Fitting a nanobody to a charged site on a DUF7344 protein

How do you grip a surface whose side chains mostly prefer water? This site on a DUF7344 domain-containing protein from Natranaeroarchaeum mixes acids, bases and histidines with a few nonpolar patches. A binder has to cover those patches while offering partners to the polar groups it buries. Every structure and binding effect here is inferred by computation, not observed.

Target: MGTHGRPASTERRSLTSGSGKRTSEIIRLLAPRRRQRLVAILEKRPATIDRHVVARTLVTEESDTNVPGSAAVQRVEIDLHHNHLPALDEAGVVQYDPERGTVQLRDTSQVKRVLAMVDRQRGYSSGL

Starting nanobody: QVQLQESGGGLVQAGGSLRLSCAASGTTSSIGEMGWYRQAPGKEREFVATIFSGGKTLYADSVKGRFTISRDNAKNTVYLQMNSLKPEDTAVYYCAVRLRGNYSKLYWGQGTQVTVSS

This is the structural model for those sequences.
Amino acid sequence: MGTHGRPASTERRSLTSGSGKRTSEIIRLLAPRRRQRLVAILEKRPATIDRHVVARTLVTEESDTNVPGSAAVQRVEIDLHHNHLPALDEAGVVQYDPERGTVQLRDTSQVKRVLAMVDRQRGYSSGL
Amino acid sequence: QVQLQESGGGLVQAGGSLRLSCAASGTTSSIGEMGWYRQAPGKEREFVATIFSGGKTLYADSVKGRFTISRDNAKNTVYLQMNSLKPEDTAVYYCAVRLRGNYSKLYWGQGTQVTVSS
Repeated sequence: MGTHGRPASTERRSLTSGSGKRTSEIIRLLAPRRRQRLVAILEKRPATIDRHVVARTLVTEESDTNVPGSAAVQRVEIDLHHNHLPALDEAGVVQYDPERGTVQLRDTSQVKRVLAMVDRQRGYSSGL
Repeated sequence: QVQLQESGGGLVQAGGSLRLSCAASGTTSSIGEMGWYRQAPGKEREFVATIFSGGKTLYADSVKGRFTISRDNAKNTVYLQMNSLKPEDTAVYYCAVRLRGNYSKLYWGQGTQVTVSS
């Protein structure tokens, strides 16, 4: 229910020669504020990160609190698992292992370009 | 094609218990995540609980402490023990599974009705 399938597979003929993923599609995927914060967290931590740790960090940032409650963290973790991480994994932005509960930002030039564009669109972005 | 068959729904008074079961068949692939969702009339389908093949679980806040998810890997069956039921738990409960290595697709059951009377 909270996760969506992969609807874009049928339109690869003209734009997919050599790339596989279009920059404009990735930019649209990063429109949600939570996804932007998620990617910023991953960018600061190049190693594989536990989904739970990402969730705790998001709650801290989004609620401006030093001590995030366990219920709030679990709600965010569920949202990450069903919504954000699968979408970003399918688009090639992250590598997500739902069974181990781990995620890592992919280290590609396309991902770096998209993140720079997102930061520029937000201007002085949180950088957090 | 994965086939999911739910059972165990019914009518129960508030404070009561029910145990849902869902058996997965029709695939030679290993079942990964198995879970439960629910949909009340006029509302969006919502997450209830899931259990990963390694045993880790996640629960929606509204059911944590009252519901327990478990699985029997030999039978490819997931269970939801629902205790301390409230009228707000009234919904159609759907089983959902992912195959290992293909986490982007959920396979859904037909659903089983749970009705909790006050």

Residues are numbered sequentially along each chain, without an antibody scheme. The nanobody's framework residues Y37 and F47 cover target H82, with F47 also reaching I78, and framework D61 pairs with target R75. All three CDR loops add contacts. Edits are always to the binder, and each design is compared with the baseline, the best so far.

1. What do S53→H and K56→D do in CDR2? The predicted effect is negative. S53 hydrogen-bonds to target E99, while K56 sits near the like-charged target R51. Aspartate should ease that repulsion, but histidine may be too bulky to replace serine. The variant's placement is uncertain, so neither idea can be checked.

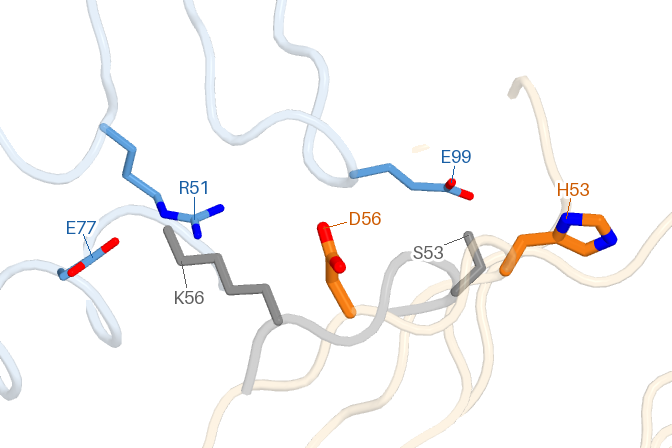
S53→H and K56→D near target R51, E77 and E99, with old side chains gray, new ones orange and target residues blue. Each close-up shows one of several predicted models, with close polar atoms joined by dashes; the text follows the consensus of the predictions, so the two can differ.

2. How does L58→T fare with Y103→R? The pair is computed to be unfavorable, with no dependable binding arrangement. L58 in CDR2 rests on target E77 and I78, and Y103 in CDR3 lies against target D89, Y96 and P98, hydrogen-bonding to D89. Both edits give up nonpolar surface, which may matter.

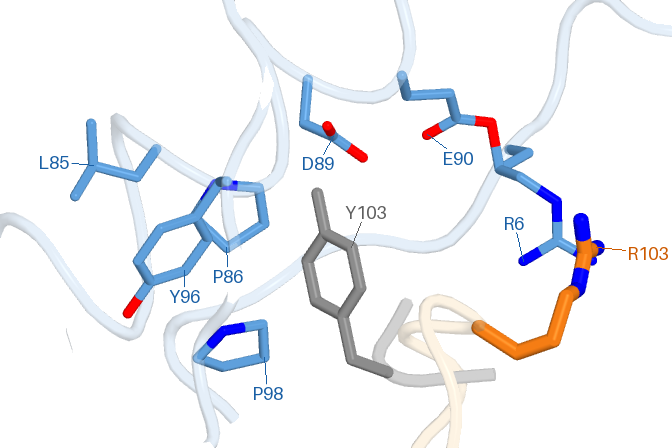
Y103→R overlaid on the earlier pose, near target D89, Y96 and P98.

3. Is there room for F52→Y and S53→T? Together they are predicted to be harmful. F52 in CDR2 nestles against target H81, P98 and E99, next to the bonds made by S53. An extra hydroxyl and methyl could crowd this corner, though the model cannot settle where the variant sits.

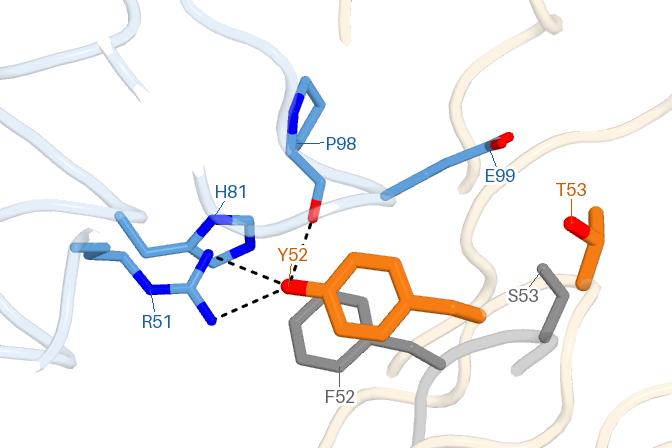
F52→Y and S53→T beside target R51, H81, P98 and E99.

4. What about F52→V with Y59→G? This design is computed to be unfavorable, and its orientation is unresolved. Valine probably cannot span the surface that the F52 ring covers. Y59 in CDR2 makes a backbone hydrogen bond with target Q74, which glycine's flexibility might loosen.

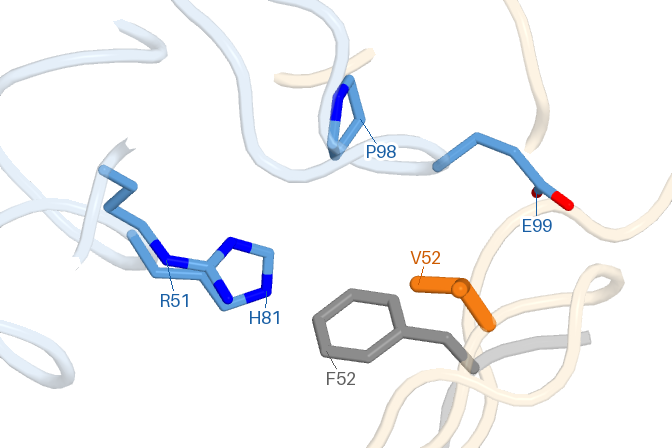
F52→V among target R51, H81, P98 and E99.

5. Do N102→D and K105→R matter in CDR3? They are predicted to be harmless but no real help, and the baseline stays. Neither original residue holds a steady contact, and of the replacements only R105 grazes the target, at E11. As the binder shifts, L58 gains target H81 and Y103 loses target Y96, perhaps an even trade.

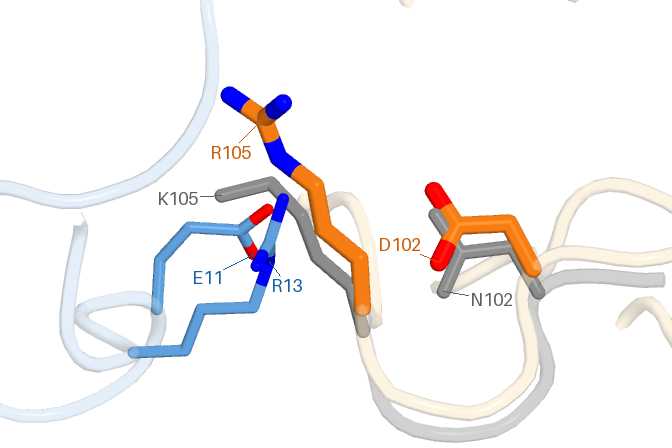
K105→R and N102→D near target E11 and R13, with the old binder overlaid on the new pose.

6. What follows from Y59→F and Y103→K? The predicted effect is positive, and this becomes the baseline. F59 keeps the backbone bond to target Q74. K103 still lies against target D89 and P98, but now forms a salt bridge with D89 and hydrogen-bonds to the target's Y96 backbone. That charge pairing is a plausible source of the gain, although the edits are not separated. The binder also moves: its R100 meets target E99, E33 and S53 lose their backbone bonds to E99, and E33 stops packing against target H81.

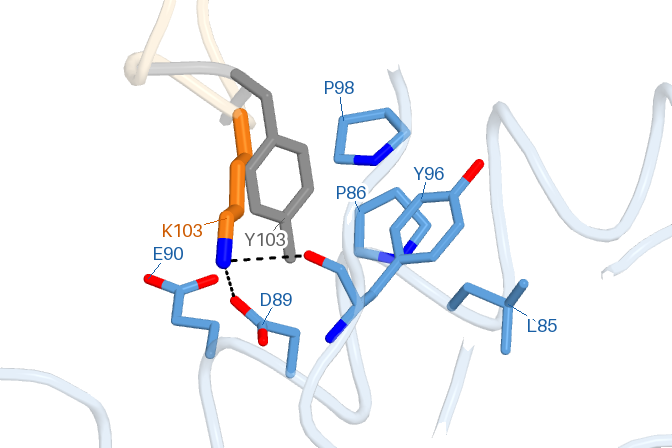
Y103→K beside target D89, Y96 and P98.

7. Where do T57→A and L106→M lead? They are predicted to be harmful. Position 57 in CDR2 has no lasting target contact before or after, and position 106 in CDR3 goes from none to brushing target H82. The contacts do not explain the decline.

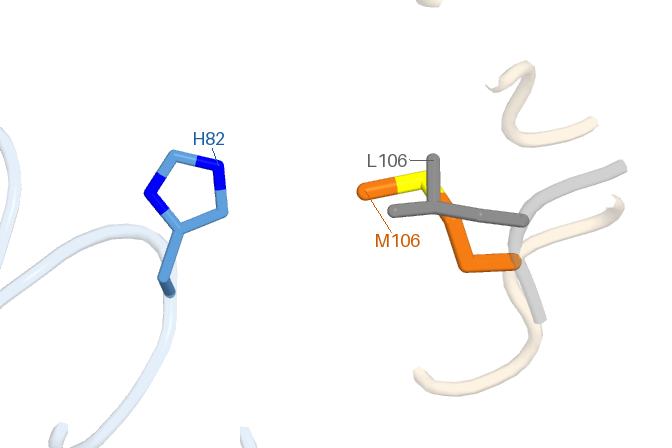
L106→M near target H82.

8. And if L106→M comes with N102→G? The predicted effect is strongly negative, leaving no reliable model of the complex. Neither original residue steadily engages the target. Glycine might loosen CDR3 right beside K103, but that is conjecture.

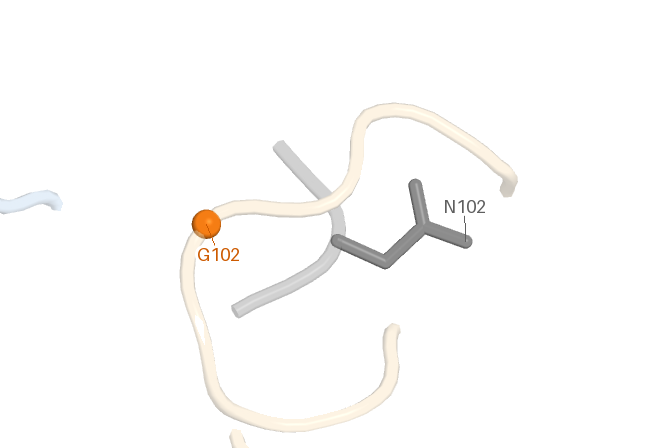
N102→G overlaid on the earlier pose, with no target residue close enough to draw.

9. How do K103→M and K105→D compare with the two lysines? They are computed to be highly unfavorable, and the binder's position becomes unclear. Methionine has roughly lysine's shape but cannot form its salt bridge to target D89 or donate a hydrogen bond to target Y96. K105 has no stable contact to lose, so suspicion falls on position 103.

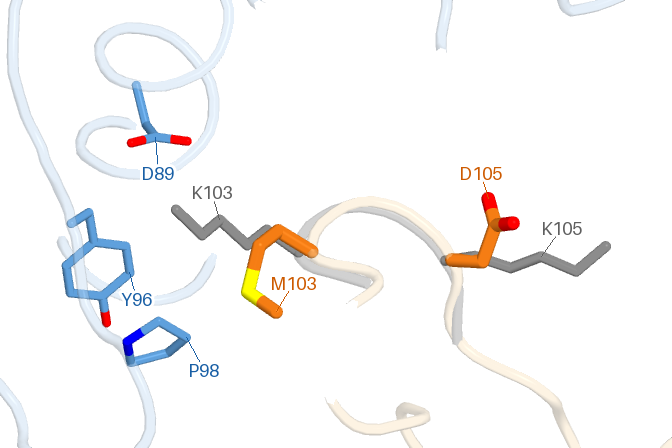
K103→M and K105→D overlaid on the earlier pose, near target D89, Y96 and P98.

10. What happens with R98→S and K103→R? This CDR3 pair is predicted to be very harmful, with no trustworthy placement. Binder R98 only skims target H81, though it could help shape the loop. Arginine at 103 keeps the charge, but its broad, flat tip may fit poorly where lysine reaches both target D89 and Y96.

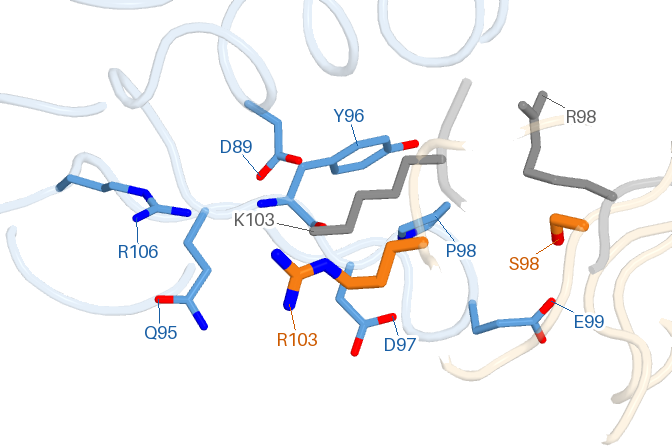
K103→R and R98→S near target D89, Y96, P98 and R106.

11. What does S29→F bring alongside the reversal K103→Y? The predicted effect is negative. Position 29 in CDR1 makes no persistent contact either way. Tyrosine keeps only the packing against target P98, losing target D89 and Y96. The binder shifts, so E33 and S53 regain their backbone bonds to target E99 while binder R100 leaves it. The result supports the inference that lysine suits 103.

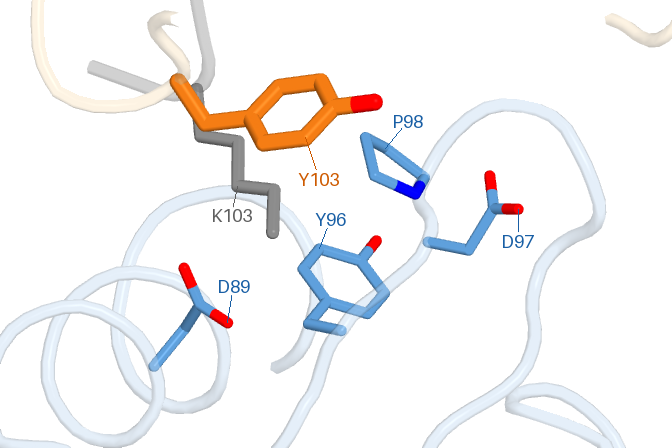
K103→Y beside target D89, Y96 and P98.

12. Can L58→N and K103→I serve here? The combination is computed to be unfavorable, and its contacts are too uncertain to read. L58 now lies on target E77 and H81, where asparagine would offer less nonpolar surface. Isoleucine gives target D89 no charged partner. Either change could be responsible.

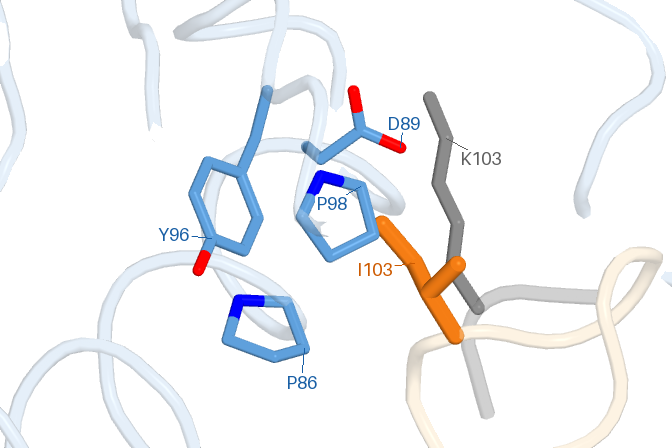
K103→I near target P86, D89, Y96 and P98.

13. What if K103→I accompanies F52→D? The predicted effect is sharply negative, and no convincing arrangement emerges. Besides removing the salt bridge, this trades the ring covering target H81 and P98 for an acid near target E99, where repulsion is likely.

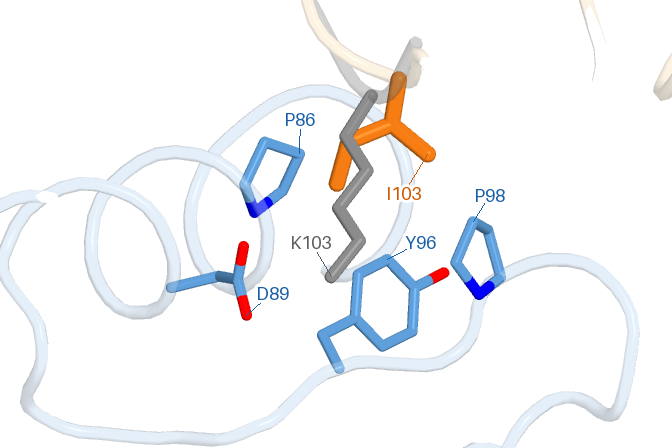
K103→I overlaid on the earlier pose, near target P86, D89, Y96 and P98.

14. How does the site take F52→R and S53→R? They are predicted to be severely harmful. In this baseline F52 keeps its packing and S53 just reaches target E99. Arginines could in principle pair with that acid, but they bring bulk and positive charge near target R51. With the variant's position in doubt, this remains a guess.

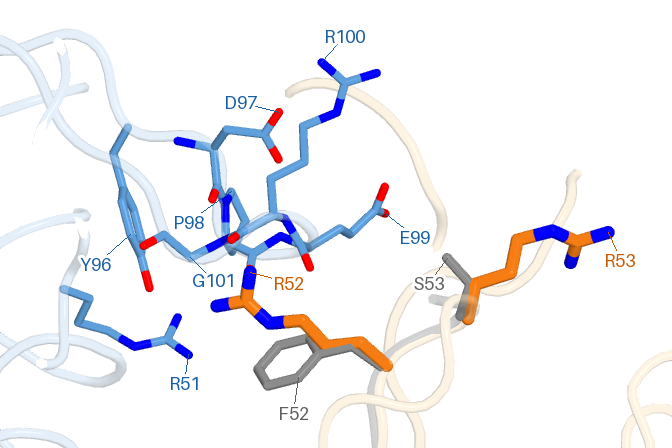
F52→R and S53→R overlaid on the earlier pose, near target R51, P98, E99 and R100.

15. What comes of F59→I with K105→D? The pair is computed to be favorable and becomes the baseline. I59 lightly touches target Q74 and I78 in place of the backbone bond to Q74, and position 105 still has no steady partner. These contacts do not account for the gain. Still, D105 is evidently tolerated here, which points further toward K103→M as the problem in design 9.

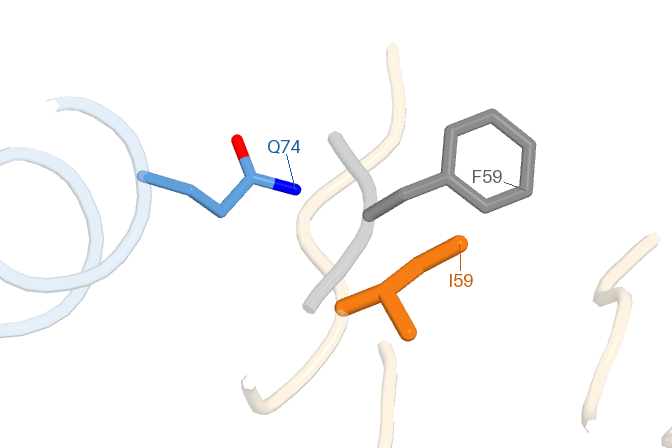
F59→I beside target Q74.

16. What do L99→V and L106→M change in CDR3? They are predicted to be helpful, and both are kept. Neither position holds onto the target before or after, yet E33 and S53 recover their backbone bonds to target E99, suggesting an indirect adjustment of the fit. L106→M also appears in two unfavorable designs, so its effect may depend on the edits around it.

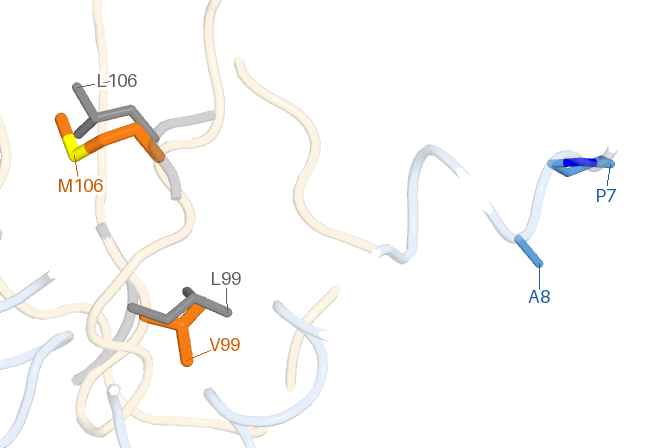
L106→M and L99→V near target P7 and A8.

Design 16 is the best overall, carrying Y59→I, L99→V, Y103→K, K105→D and L106→M. It is predicted to be far better than the start, with moderate confidence in the modelled interface.

Final nanobody: QVQLQESGGGLVQAGGSLRLSCAASGTTSSIGEMGWYRQAPGKEREFVATIFSGGKTLIADSVKGRFTISRDNAKNTVYLQMNSLKPEDTAVYYCAVRVRGNKSDMYWGQGTQVTVSS

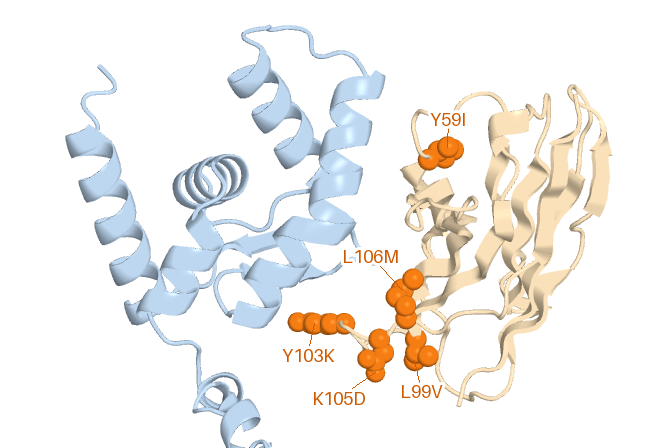
The final complex, with the target pale blue, the binder pale orange and side chains that differ from the start as orange spheres.

So what does this target want? The predictions favor a nonpolar and aromatic center: binder F47 and Y37 over target I78 and H82, L58 over target E77, I78 and H81, and F52 over target R51, H81, P98 and E99. Polar contacts surround it. Binder E33 hydrogen-bonds to target H81 and joins a small S53 in bonding to target E99, while binder D61 pairs with target R75. The framework contacts and E33 are never edited, so their importance is inferred from structure alone.

At binder 103 the predictions favor lysine, paired with target D89 despite the nearby positive charge of target R106. Position 59 accepts tyrosine, phenylalanine or isoleucine, and the final model again shows its backbone bond to target Q74. The predictions disfavor replacing F52, enlarging S53, making 58 polar, or putting arginine or an uncharged residue at 103. Because all edits come in pairs, these are patterns across designs, and no single residue's contribution is established.